The target is a CSN8/PSMD8/EIF3K domain-containing protein from Bilateria, and the sequence shown may be just one of its domains. The binding site is a helical surface that mixes charged side chains with aromatic and aliphatic ones.

Target sequence: MITDTGNIRKLAEDLEKQELDAPGGIPTSQVYAQLLAVYLYQNDLCNAKYLWKRIPQNVKNSHAELACIWKVGQKMWQRDFPGVYTALTVDWSENVGYIMQALLGKLSCDWYLWQVQSEELRMK

Starting 66-residue minibinder: SAMEDVLQEYMDHFKEYMGLLAMAKKGATSDVIFKIRRKALIMGSFAIMIRDVAEKEATGGPVFDD

A model of the two together, with the target as the first chain:
Amino acid sequence: MITDTGNIRKLAEDLEKQELDAPGGIPTSQVYAQLLAVYLYQNDLCNAKYLWKRIPQNVKNSHAELACIWKVGQKMWQRDFPGVYTALTVDWSENVGYIMQALLGKLSCDWYLWQVQSEELRMK
Amino acid sequence: SAMEDVLQEYMDHFKEYMGLLAMAKKGATSDVIFKIRRKALIMGSFAIMIRDVAEKEATGGPVFDD
């Protein structure tokens, strides 16, 4: 399971290298999917958005899982946490699923802590 | 405006890119070269974002921003 920030950073770096080294600048849809998911796990919504913008439309059209991952990111950006939960409830591919499962676990814990802190700091 | 926000974000990335180029001129490491290549990808994403914002402003449509 990817639960260590150091391990996820290594995975992100490896995927980023694969994108940069890809023939014609277009990596496999698996690389795009895993990198997008890893950015969401890191709460790096800017890099997730940047990546989503540069994925070719034909790749997005032929690999529906990419849009499913991005929907999770959109809900996170909107702070629609019930929507995040719903968006995470899909049949992920094997190579994406373990990342999304790790994200779900992280968000469940962070969501609880955020709710407690927000109740105390709601006046902001 | 949405266009001003996108352009400011682009300029921040461009400033970082110029800094990396200056570092590479003094002595390029593989780490610096990797960062330069990655920043170029990110700035390419901004070309698409700028086009999208310009189209939305011309049509009066919403701009994705959150």

All structures and binding changes here are computed predictions, not measurements. Each variant is built on the best design so far and compared with it, and its mutations are kept only if it ranks higher.

## Variant 1: F34M and M49Q

In the binder's second helix, F34 rests against target K17 and L20, and M49 against target Y50 and K53. Is F34M with M49Q positive, negative or null for affinity?

Prediction: Negative, most likely. No reliable bound pose emerges. Losing an aromatic ring or adding polarity may weaken the packing.

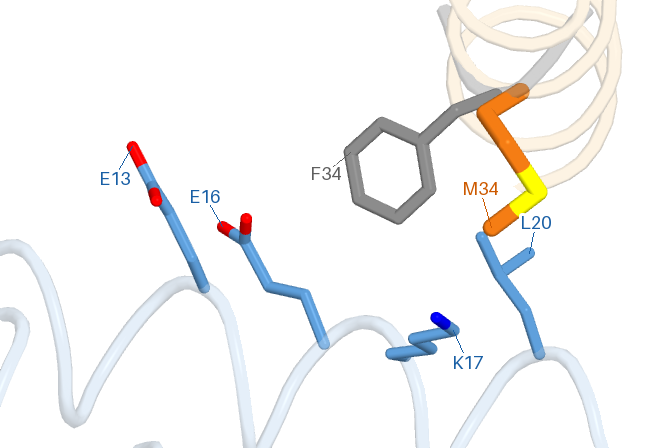
F34M near target E13, E16, K17 and L20, with the old side chain gray, the new one orange and target residues blue. Dashes in these pictures mark polar contacts in a single prediction; some don't hold up in repeat predictions, and the text doesn't count them.

## Variant 2: F46W

Binder F46, in helix 2, lies against target Y50. What consequence does F46W have for binding?

Prediction: Binding is expected to weaken. The binder's placement becomes uncertain, perhaps because tryptophan is too bulky beside Y50.

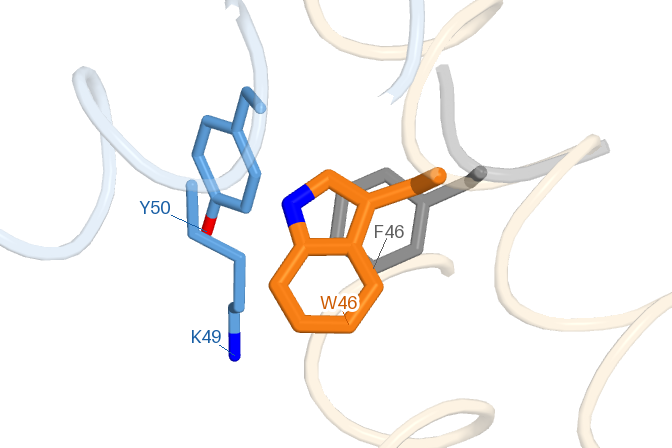
F46W, overlaid on the earlier design's pose, near target K49 and Y50.

## Variant 3: R38S and L41K

On binder helix 2, R38 forms a salt bridge with target E16 and hydrogen bonds with Y39 and N47, while L41 contacts target E19 and L20. Is the R38S, L41K variant worse at binding than the best design so far?

Prediction: Yes, it is modelled as worse, with no dependable pose. Serine probably cannot reach arginine's partners, and lysine brings charge to a packing position. Either could be responsible.

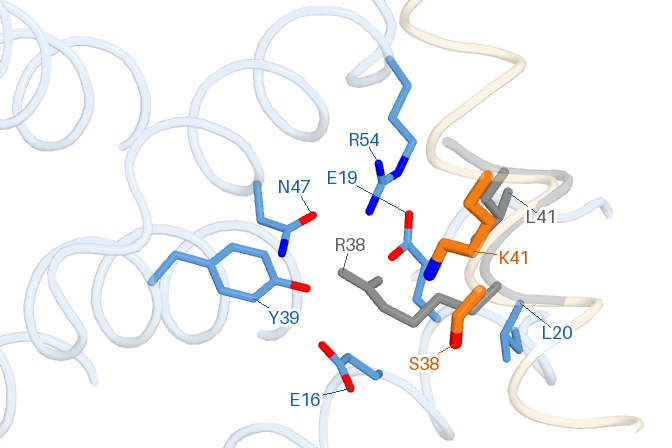
R38S and L41K, overlaid on the earlier pose, near target E16, E19, L20, Y39, N47 and R54.

## Variant 4: D52V

Binder D52, in helix 2, makes a salt bridge with target K53. Does D52V do anything to binding at all?

Prediction: Yes, it weakens predicted binding and leaves the pose unclear. Valine cannot pair with lysine's charge, which is the likely cost.

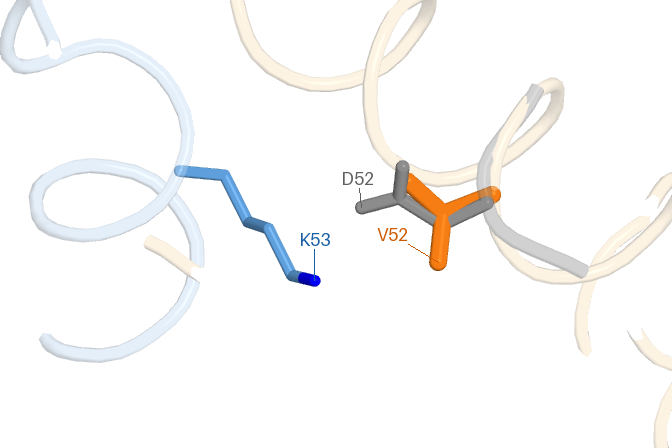
D52V, overlaid on the earlier pose, beside target K53.

## Variant 5: E9W and M49E

Binder E9, in helix 1, touches and hydrogen-bonds to target Y50, while binder M49 lies against Y50 and K53. What happens to binding with E9W and M49E?

Prediction: Computed binding gets weaker, and no convincing complex forms. The cause may be the lost hydrogen-bond acceptor, the charge replacing methionine, or both.

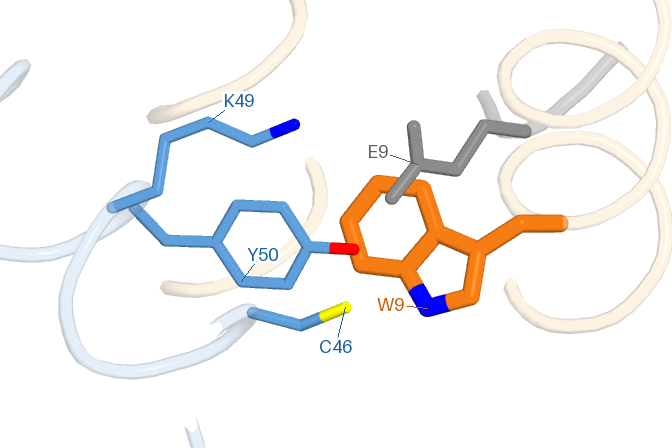
E9W, overlaid on the earlier pose, near target C46, K49 and Y50.

## Variant 6: S45D and D65Q

Binder S45, in helix 2, sits against target Y50 and hydrogen-bonds to its backbone. D65, in the binder's tail loop, has no steady partner. Briefly: S45D plus D65Q, and binding?

Prediction: The pair is expected to impair it, and the pose is unresolved. Aspartate cannot donate a hydrogen bond as serine does, a plausible reason, though D65Q may contribute.

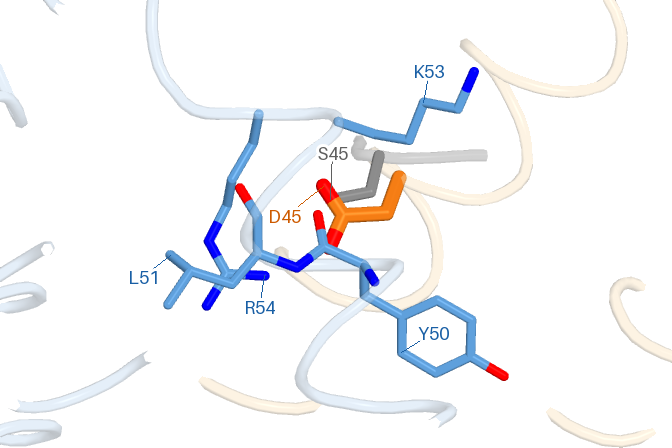
S45D, overlaid on the earlier pose, near target Y50, L51, K53 and R54.

## Variant 7: R37K and D52L

Binder R37, in helix 2, touches target L20, hydrogen-bonds to its backbone and forms a salt bridge with D21. Binder D52 pairs with target K53. Is R37K with D52L positive, negative or null for affinity?

Prediction: Negative, most likely, with no trustworthy pose. Leucine removes the acid, as valine does, and lysine may not reproduce arginine's several bonds.

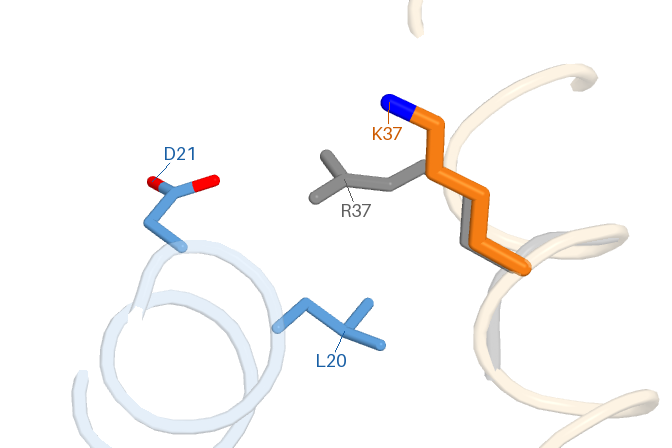
R37K beside target L20 and D21.

## Variant 8: F46Y and M49W

Binder F46 and M49 both contact target Y50, and M49 also reaches target K53. What consequence do F46Y and M49W have for binding?

Prediction: Modelled binding becomes weaker. The binder cannot be placed reliably, and the larger side chains may crowd Y50.

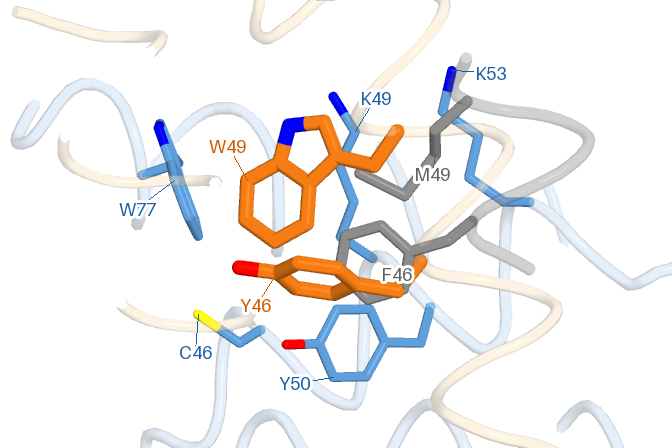
M49W and F46Y near target C46, K49, Y50, K53 and W77.

## Variant 9: E9D and F46Y

Binder E9 hydrogen-bonds to target Y50, which binder F46 also touches. Is the E9D, F46Y variant worse at binding than the best design so far?

Prediction: Yes, it is predicted to be worse, and its pose is doubtful. Aspartate may be too short to reach Y50, or the added hydroxyl may fit poorly.

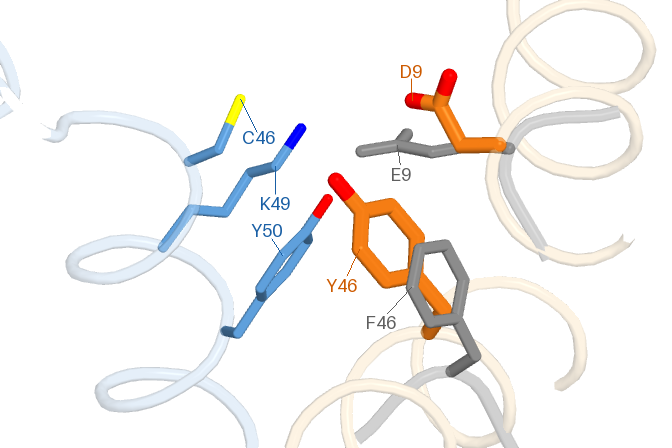
E9D and F46Y, overlaid on the earlier pose, near target C46, K49 and Y50.

## Variant 10: D66N

D66, at the tip of the binder's tail, makes no lasting target contact. Does D66N do anything to binding at all?

Prediction: Yes, it strengthens predicted binding and is carried forward. N66 only grazes target W52, which hardly explains the gain. Removing a negative charge may help the acidic tail settle.

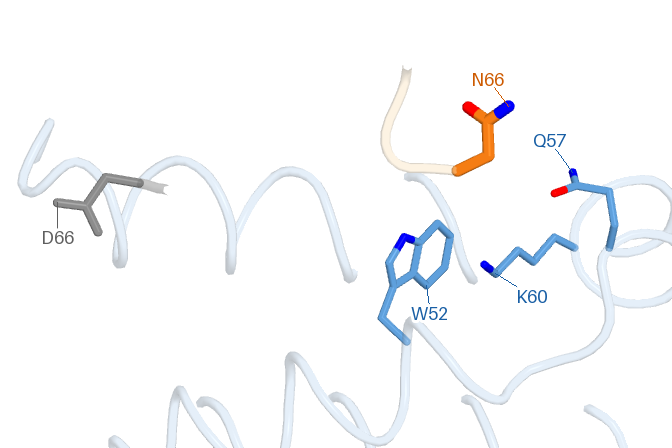
D66N, with the old binder overlaid on the new pose, near target W52, Q57 and K60.

## Variant 11: I42N

Binder I42, in helix 2, leans on target Y50. What happens to binding with I42N?

Prediction: Computed binding gets weaker. N42 still touches Y50 and adds hydrogen bonds to target N47 and R54. However, binder E9 loses its packing against Y50, and binder R38 its bond to N47. The new polar bonds apparently do not repay the loss of a hydrophobic side chain and the disturbance nearby.

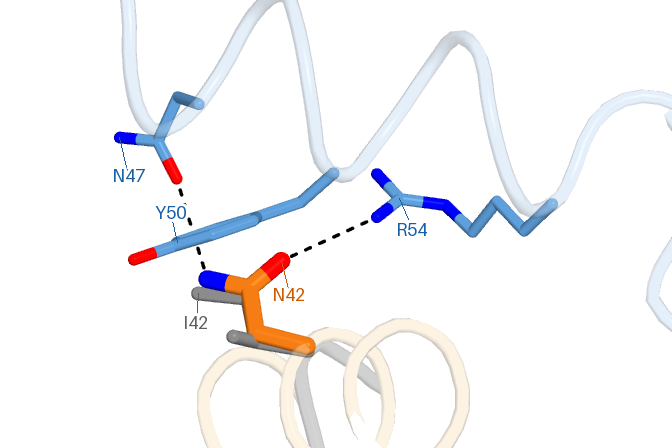
I42N among target N47, Y50 and R54.

## Variant 12: F34Y and F46V

Binder F34 contacts target K17 and L20, and binder F46 contacts target Y50. Briefly: F34Y plus F46V, and binding?

Prediction: The pair is expected to improve it greatly, and both mutations are kept. Y34 rests on L20 and V46 on Y50, while binder I48 gains contact with target R54. The smaller valine may let the helix seat better, consistent with the poor showing of larger rings there, but neither mutation is tested alone.

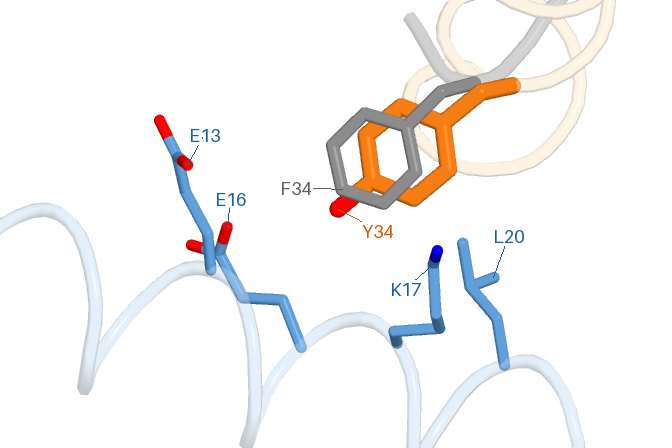
F34Y near target E13, E16, K17 and L20.

## Variant 13: R37W and D65E

Binder R37 bonds to target D21 and the L20 backbone, while binder D65 now brushes target W52. Is R37W with D65E positive, negative or null for affinity?

Prediction: Strongly negative, most likely. W37 touches L20 but makes neither polar bond, and binder I48 loses contact with target R54. The E65 backbone gains a hydrogen bond to target Q74, probably too little to offset the missing arginine.

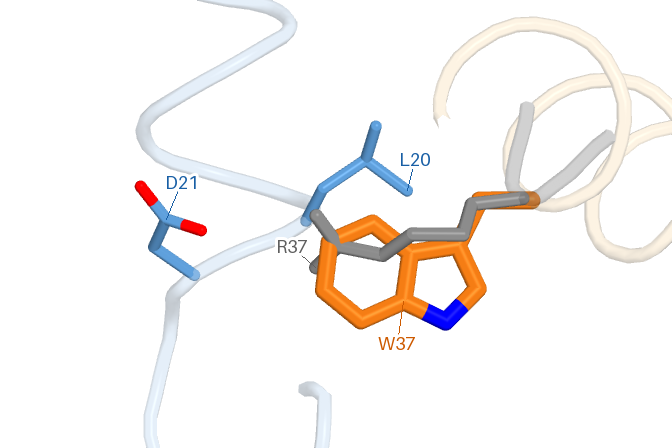
R37W beside target L20 and D21.

## Variant 14: Y34F and F64S

Binder Y34 rests on target L20, and F64, in the binder's tail, has no stable partner. What consequence do Y34F and F64S have for binding?

Prediction: Essentially none; modelled binding is about the same, so neither is kept. F34 contacts target K17 and L20, and S64 just reaches target K53. Either ring may serve at position 34, unless the two mutations offset each other.

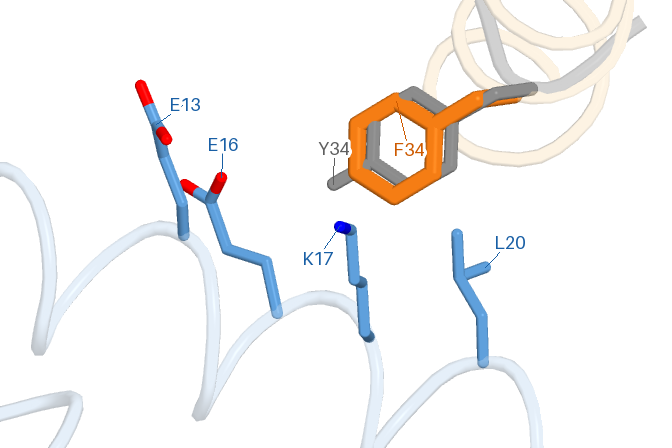
Y34F near target E13, E16, K17 and L20.

## Variant 15: K56A and F64S

Neither binder K56, in helix 2, nor F64 holds a steady contact with the target. Is the K56A, F64S variant worse at binding than the best design so far?

Prediction: No, it is predicted to be better, and both mutations are kept. A56 has no steady partner, but the S64 backbone hydrogen-bonds to target K53. Binder D65 also gains hydrogen bonds to target W70 and Q74 and, through its backbone, W52. A small serine may let the tail lie closer, though K56A could share the credit.

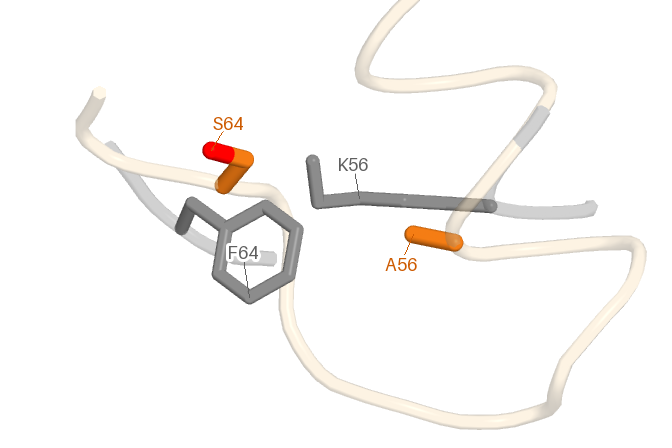
F64S and K56A, with no target residue close enough to be drawn.

## Variant 16: L41W and I42T

Binder L41 now nestles against target E19, L20 and R54, and binder I42 against target Y50. What happens to binding with L41W and I42T?

Prediction: Computed binding gets much weaker. Both positions keep their partners, and W41 adds target G25. Binder R38, however, trades its E16 salt bridge and Y39 hydrogen bond for contacts with target E19, L20 and the E16 backbone. Binder S45 loses a hydrogen bond to target R54. Tryptophan's bulk may displace this network, and threonine may pack less well.

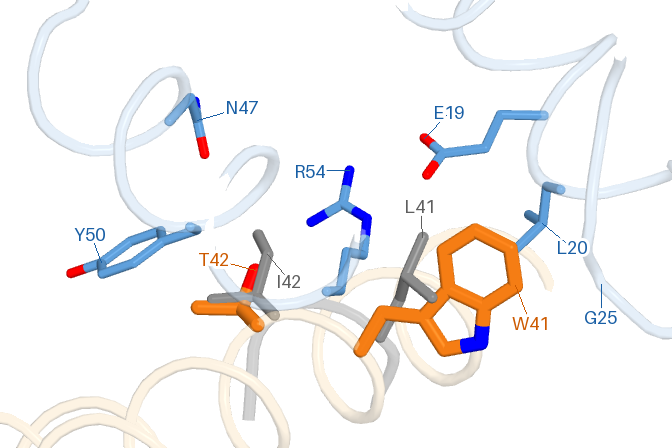
L41W and I42T near target E19, L20, G25, N47, Y50 and R54.

## The best design and what the target wants

Variant 15 is the best overall. It carries F34Y, F46V, K56A, F64S and D66N, ranks far above the start and has a confidently predicted interface.

Final sequence: SAMEDVLQEYMDHFKEYMGLLAMAKKGATSDVIYKIRRKALIMGSVAIMIRDVAEAEATGGPVSDN

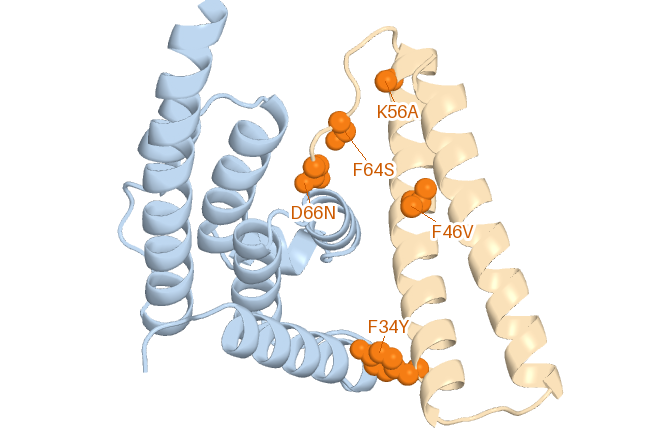
The whole final complex, with the target pale blue, the binder pale orange and side chains that differ from the start as orange spheres.

The predictions favor a binder that surrounds target Y50. Binder E9 and H13 hydrogen-bond to it, S45 bonds to its backbone, and moderately sized hydrophobic residues at 42, 46 and 49 enclose it. An aromatic ring at 34 and leucine at 41 cover target L20, while binder I48 lies against target K53 and R54.

Around this packing, they favor matched charges: binder R37 with target D21, R38 with target E16, and D52 with target K53. In the tail, they favor neutral asparagine at 66 and, alongside A56, serine at 64, with D65 reaching target W52, W70 and Q74.

They disfavor tryptophan at 46, asparagine at 42 and loss of the acid at 52, each seen in a single mutation. Paired mutations also suggest, less firmly, avoiding replacement of E9, R37, R38 or S45, and avoiding bulky or polar side chains at 41 and 49.